# Side-chain replacements in a nanobody against a bacterial response regulator

The target is a two-component system response regulator from an Acidobacteriota bacterium, or possibly one domain of it.

Target sequence: MALMPGKAKILVIDDDDKALGIARRQLEAAGYDVITSESALKLPVIVQREKPDLVLLDVEMPALRGEHVLELSKMFDFLRNIPIVLHSAKSDEELQALVAKSSARGYIRKTANHLAFIQQIEKYVLDSTQGGA

Starting nanobody, numbered sequentially along the chain: QVQLQESGGGLVQAGGSLRLSCAASAATFSDLFFGWYRQAPGKERAAAAAATTDGATIAADSVKGRFTISRDNAKNTVYLQMNSLKPEDTAVYYCAAIDIGANSGLYWGQGTQVTVSS

Predicted structure:
Amino acid sequence: MALMPGKAKILVIDDDDKALGIARRQLEAAGYDVITSESALKLPVIVQREKPDLVLLDVEMPALRGEHVLELSKMFDFLRNIPIVLHSAKSDEELQALVAKSSARGYIRKTANHLAFIQQIEKYVLDSTQGGA
Amino acid sequence: QVQLQESGGGLVQAGGSLRLSCAASAATFSDLFFGWYRQAPGKERAAAAAATTDGATIAADSVKGRFTISRDNAKNTVYLQMNSLKPEDTAVYYCAAIDIGANSGLYWGQGTQVTVSS
């Protein structure tokens, strides 16, 4: 089939309401459909229901405790191919180590400016849809 | 600290039903995220169903409509009701929990065998 006809759907998970609002506004301004959640524990429920093209997951949430929720969630058949991208203020070295130890597709630092943020989201979204891959 | 113990496994004919139980020993049972996972011979462990702390539930696409997870906070027990069982449901079934409290962690039970004969 041809190119993606509409904008991708992105699930943003962060327990900080201000962070959720900022990310939602940035992504909606770029034309994305955005779903937000304050709870990483609801990740598989929301993904099965809403079928997002990308999950942006804050790893500094106390309830996550590293990769536990990600580990259990990726064991669901409907989540196996959905890219999960970490979103964090941690250093590149720390995030690279987390990605290497997990099923995460990659990461975006919270220090990225708006243009860099949207460009990285666009890259991950394009990879996730793969087209006729 | 969370300890999980599964029970209710066994041999059942295709089309039959089983209910698995997972008893949890935790002071804050209502704060636990629970899931049922299974591992068939030679395969990776995969999710069957999960329940959030607010009562939302989910089942893997492969068992949707046939498996239902539930919890009884008064009994500190989580259940997996398995209906319309198929031979491909044969696996060791594990209960898992994430404790989201101050000492959060991932905990697994020892597993219970379910065998579905054709």

All structures and binding effects described here come from computation rather than measurement.

(1) Engineered into the starting design, the first parent, I100Y greatly loosens predicted binding. In the binder's CDR3, Ile100 only grazes target Leu41 and Ala63, whereas tyrosine rests against both and reaches Leu64. Elsewhere, however, framework Ala60 loses target Phe76, and binder Asp61 loses target Phe78 and a backbone hydrogen bond to Asp77. The extra local packing may come at the framework's expense.

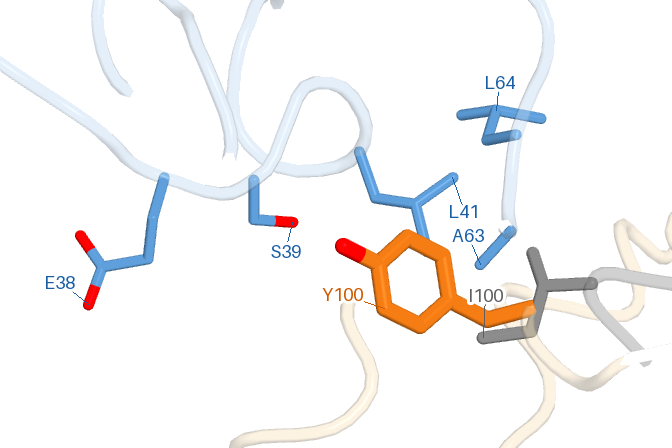
I100Y, with the old side chain in gray, the new one in orange, and target residues including Leu41, Ala63 and Leu64 in blue. Each close-up shows one of several predicted models, with close polar atoms joined by dashes; the text follows the consensus of the predictions, so the two can differ.

(2) For D54E, the predicted verdict is a large loss. Asp54 in CDR2 forms a salt bridge with target Lys42. Glutamate keeps the charge and adds one methylene, yet the variant has no reliable binding pose, which suggests that the carboxylate's placement matters.

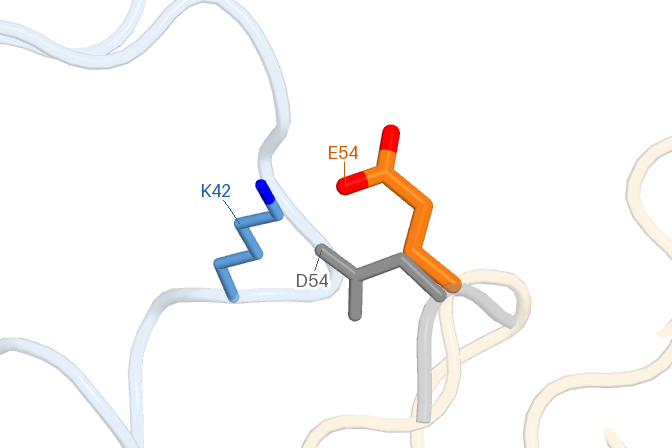
D54E laid onto the parent's pose, with target Lys42.

(3) Compared with the parent, I58F produces far looser modelled binding. Ile58 in CDR2 nestles among target Val45, Gln48, Phe76 and Phe78. With phenylalanine the binder cannot be placed confidently, probably because the ring is too bulky for this site.

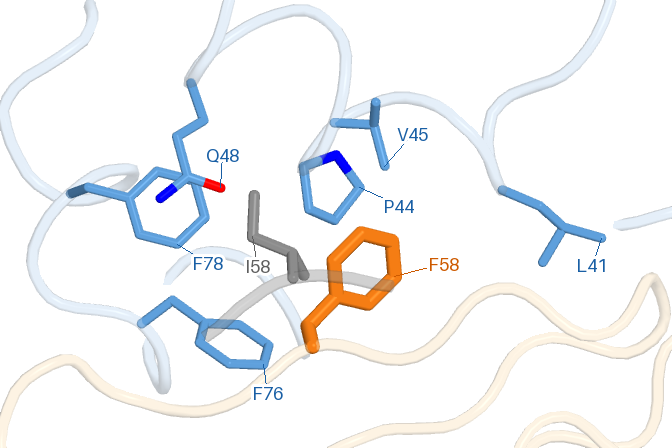
I58F among target Val45, Gln48, Phe76 and Phe78.

(4) If G101I and A102F are made, binding is likely to be poorer. Neither CDR3 position has a lasting target contact in the parent. Afterward, Ile101 merely brushes target Arg65 and Phe102 finds no steady partner, so the added hydrophobic surface appears to buy little.

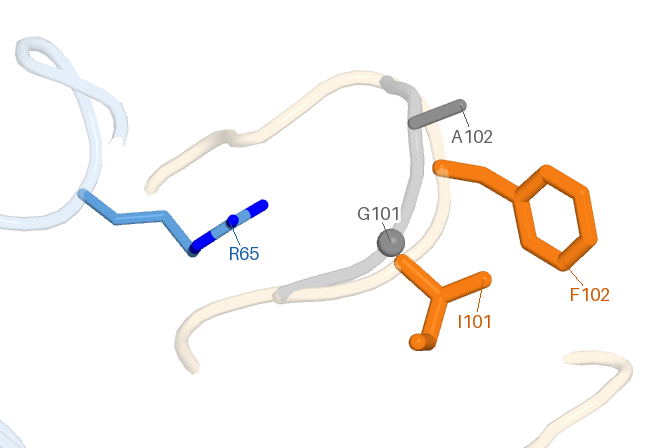
G101I and A102F, with target Arg65.

(5) Introduced into the parent, A50I sharply weakens predicted binding. The methyl group of CDR2 Ala50 lies against target Phe76, and the isoleucine variant yields no dependable pose. A small residue here plausibly leaves room for the target's ring.

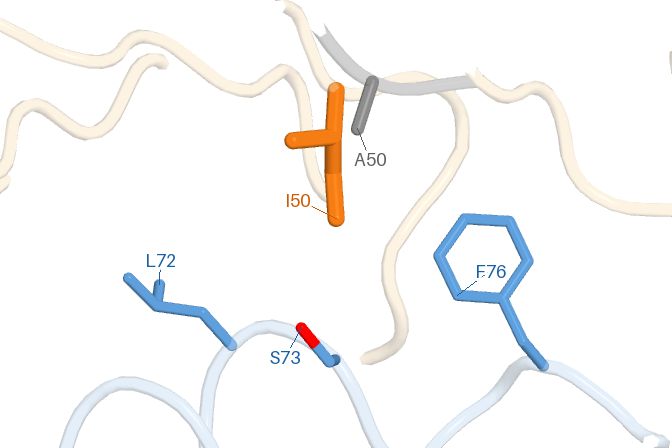
A50I, with target Leu72, Ser73 and Phe76.

(6) For T52D with A102L, the computed verdict is a loss. CDR2 Thr52 leans on target Leu41, while aspartate only skims Leu41 and Lys42. Binder position 102 remains without a steady partner. Binder Ile98 gains contact with target Leu41, but framework Asp61 and Ser62 lose their backbone hydrogen bonds to target Asp77, and Asp61 leaves target Phe78. Neither replacement can be blamed separately.

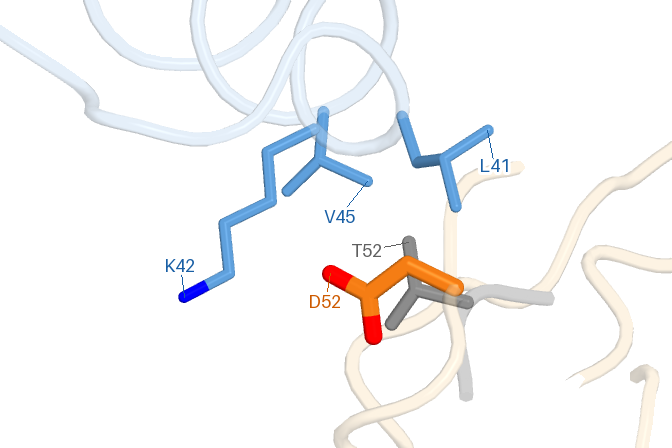
T52D, with target Leu41, Lys42 and Val45.

(7) Relative to the parent, A56G with I98K gives much looser predicted binding. CDR2 Ala56 scarcely reaches target Val45, whereas CDR3 Ile98 sits against target His68, Val69 and Leu72. No trustworthy pose emerges. Placing a charge on that largely nonpolar patch is a likely cost, although glycine's flexibility may contribute.

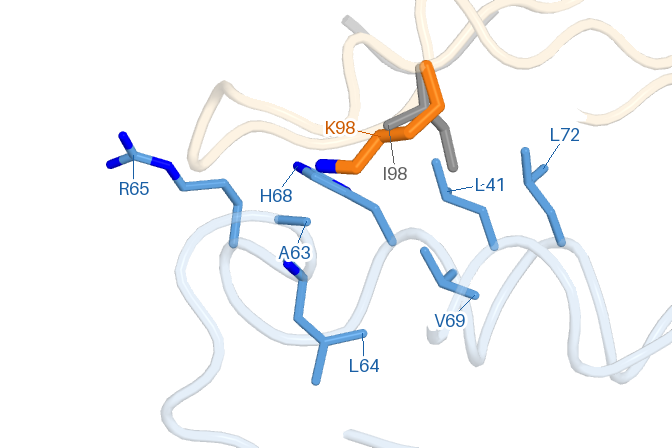
I98K laid onto the parent's pose, near target His68, Val69 and Leu72.

(8) If F33Y and A102G are made, binding is expected to be better, and this variant becomes the parent. CDR1 Phe33 contacts target Leu41 and Leu72, while tyrosine keeps only Leu41. Binder Gly102, like alanine, makes no steady contact, but nearby Ser104 gains a backbone hydrogen bond to target His68. Glycine may let CDR3 settle differently, though the credit belongs to the pair.

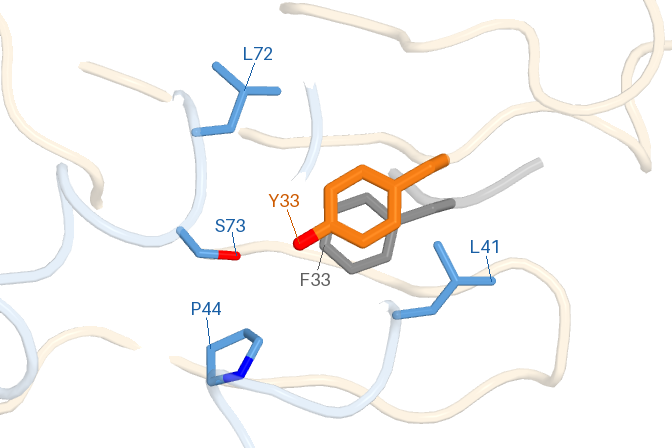
F33Y, with target Leu41, Pro44, Leu72 and Ser73.

(9) Built into the new parent, Y33P, A50S and G105Y roughly preserve predicted binding and are not retained. Binder Pro33 still meets target Leu41, and Ser50 still meets target Phe76, consistent with a need for smallness at position 50. In CDR3, Tyr105 gives up glycine's faint contact with target His68, while Gly102 gains a backbone hydrogen bond to target Arg65.

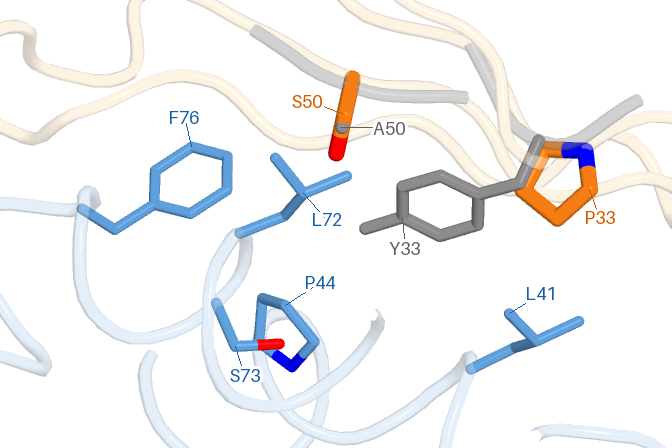
Y33P and A50S, with target Leu41, Leu72 and Phe76.

(10) For I58L, A59V and I98F together, the predicted verdict is a heavy loss. In the parent, Ile58 fits among target Pro44, Val45, Gln48, Phe76 and Phe78. The backbone of binder Ala59 hydrogen-bonds to target Gln48, and binder Ile98 covers target His68, Val69 and Leu72. The variant has no convincing pose. All three replacements remain hydrophobic, so shape or size is the probable problem, though its location is unresolved.

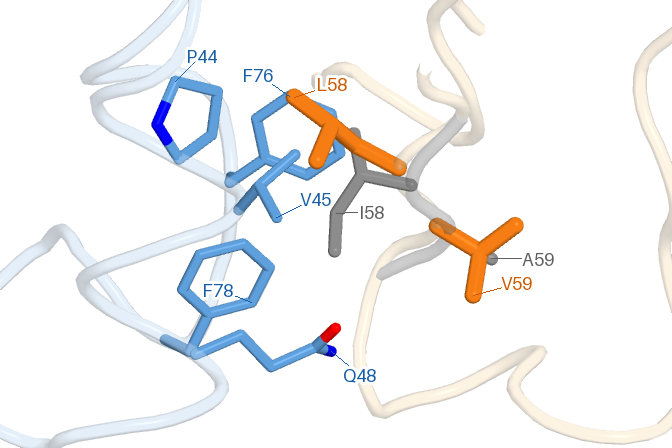
I58L and A59V laid onto the parent's pose, near target Val45, Gln48, Phe76 and Phe78.

(11) Set against the parent, T53I, S104I and G105L produce far weaker computed binding. CDR2 Thr53 lightly touches target Leu41. In CDR3, Ser104 bonds through its backbone to target His68, which binder Gly105 also grazes. The variant cannot be positioned reliably; larger side chains may crowd the interface or reshape the loops.

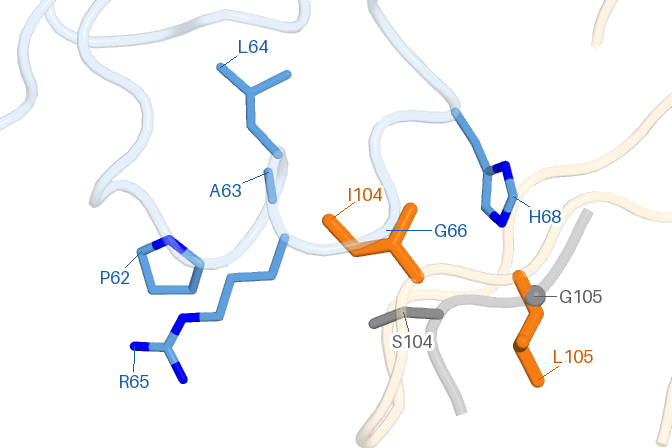
S104I and G105L laid onto the parent's pose, near target Pro62, Arg65 and His68.

(12) If Y33W and D54I are made, binding is predicted to be much poorer. The parent's Tyr33 rests on target Leu41, and its Asp54 pairs with target Lys42. No secure pose is found. Isoleucine cannot form that salt bridge, a plausible cause given the sensitivity of position 54 in variant 2.

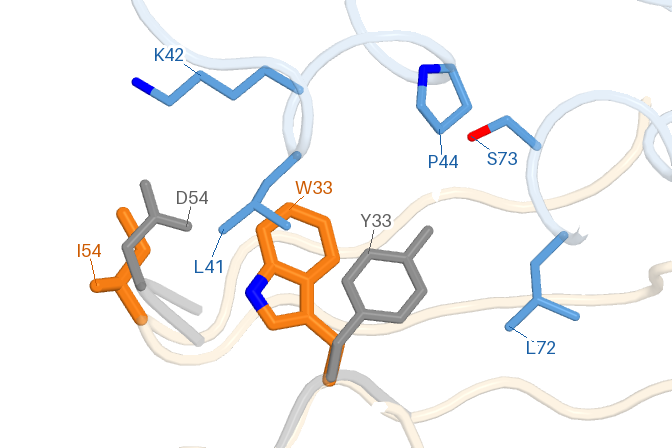
Y33W and D54I laid onto the parent's pose, near target Leu41, Lys42 and Leu72.

(13) Engineered into the parent, I58V tightens predicted binding and is carried forward. Valine keeps isoleucine's contacts with target Pro44, Val45, Phe76 and Phe78, dropping Gln48 in this model. The contacts alone do not explain the gain. Taken with variant 3, it suggests a cramped site that suits a compact side chain.

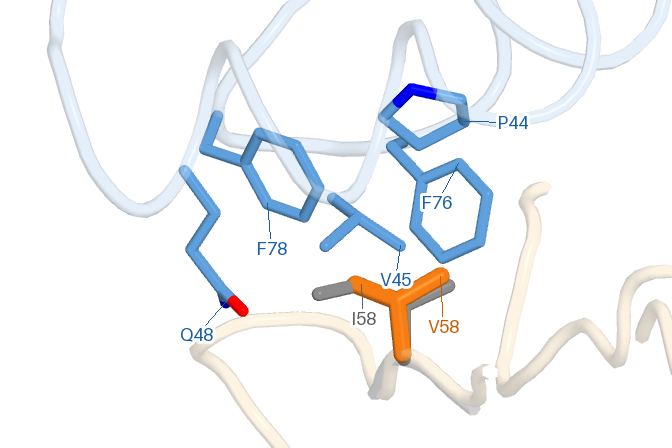
I58V among target Pro44, Val45, Gln48, Phe76 and Phe78.

(14) For Y33W, T57W and I100Y, the modelled verdict is neutral, and the parent stays. Binder Trp33 keeps target Leu41, hydrogen-bonds to its backbone, and adds target Pro44 and Leu72. CDR2 Trp57, like threonine, hardly reaches target Val45. Binder Tyr100 keeps target Leu41 and adds Arg65. Framework Tyr37 gains a hydrogen bond to the backbone of target Leu72 and framework Arg45 meets target Met75, but binder Thr52 leaves target Leu41. Additional contacts thus need not bring improvement. The tolerance of Y33W and I100Y here, unlike in variants 12 and 1, suggests that context matters.

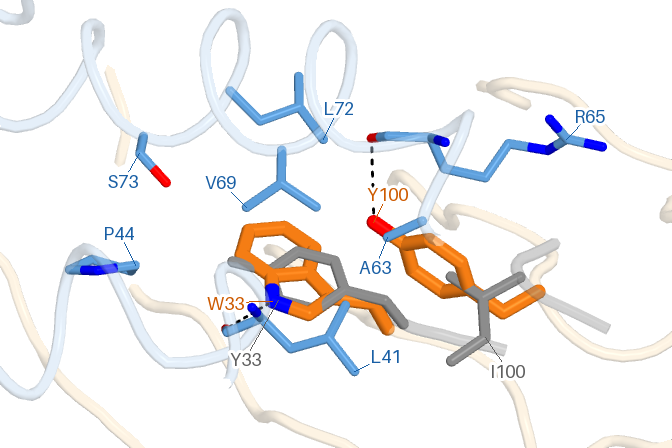
Y33W and I100Y, with target Leu41, Pro44, Arg65 and Leu72.

(15) Compared with the parent, A59G produces far looser predicted binding. This CDR2 position loses its backbone hydrogen bond to target Gln48, and the pose shifts. Binder Tyr33 gains target Leu72, but binder Thr52 loses target Leu41, and framework Asp61 loses its hydrogen bonds to target Gln48 and Asp77. Alanine probably helps hold the backbone in a bonding conformation, so even a backbone contact can depend on the side chain.

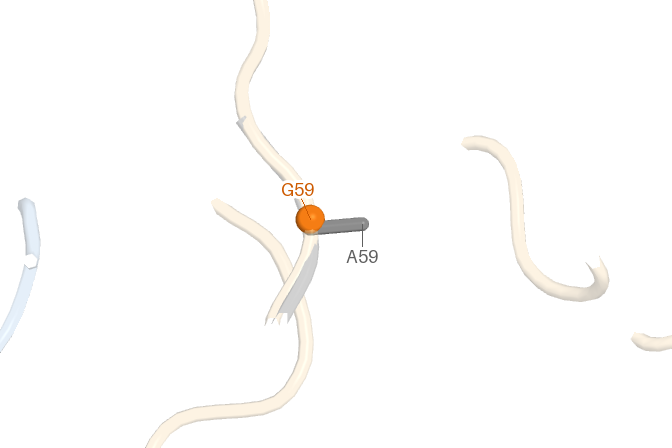
A59G, with the parent laid onto the new pose and no target residue near enough to draw.

(16) If F34M, T52D and A56S are made, binding is likely to be better, and all three are kept. CDR1 position 34 has no steady target contact before or after. Binder Asp52 retains threonine's packing against target Leu41 and adds a salt bridge to Lys42. Binder Ser56 trades alanine's marginal contact with target Val45 for a hydrogen bond to the same lysine. This polar cluster plausibly explains the gain, but T52D also appears in the weaker variant 6, so its value may depend on its neighbors.

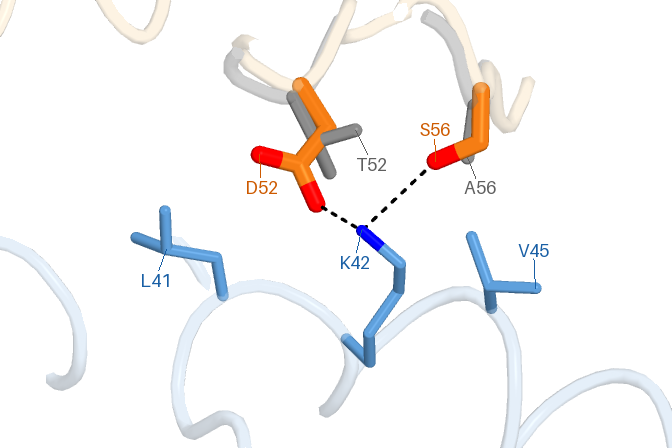
T52D and A56S, with target Leu41, Lys42 and Val45.

Variant 16 is the best design overall. It carries F33Y, F34M, T52D, A56S, I58V and A102G, has a confidently modelled interface, and is predicted to bind far better than the starting nanobody.

Final sequence: QVQLQESGGGLVQAGGSLRLSCAASAATFSDLYMGWYRQAPGKERAAAAAADTDGSTVAADSVKGRFTISRDNAKNTVYLQMNSLKPEDTAVYYCAAIDIGGNSGLYWGQGTQVTVSS

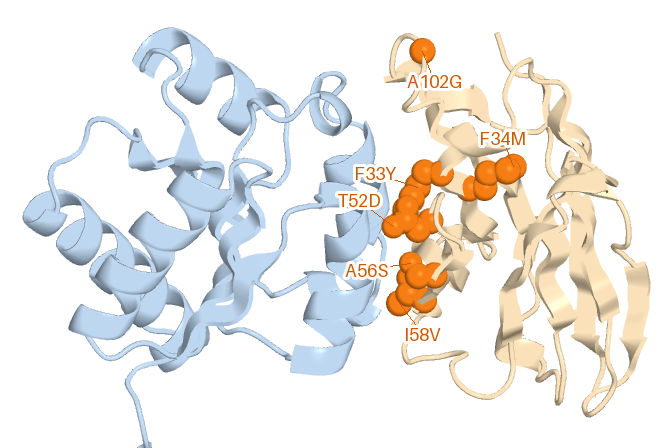
The final complex, with the target in pale blue, the binder in pale orange, and side chains that differ from the start as orange spheres.

The predictions favor a binder that covers the target's hydrophobic surface without overfilling it. Around target Phe76, this means a small residue at binder position 50 and a compact branched one at 58, where valine is the best tried. Binder Tyr37, Ile98, Leu106 and Trp108 supply nonpolar surface for target Leu72, while binder Tyr33 and Ile100 cover target Leu41. Position 33 appears to accept several ring shapes.

The favored polar contacts are precisely placed. Binder Asp52, Asp54 and Ser56 surround target Lys42 with short oxygen-bearing side chains. Backbone hydrogen bonds join binder Ala47 to target Met75, binder Ala59 to target Gln48, and binder Asp61 and Ser62 to target Asp77. The predictions argue against bulk at 50 or 58, lengthening or removing the acid at 54, and glycine at 59. On the less certain evidence of combined replacements, they also disfavor lysine or phenylalanine at 98 and large hydrophobic groups at lightly engaged CDR3 positions, which bring no predicted gain.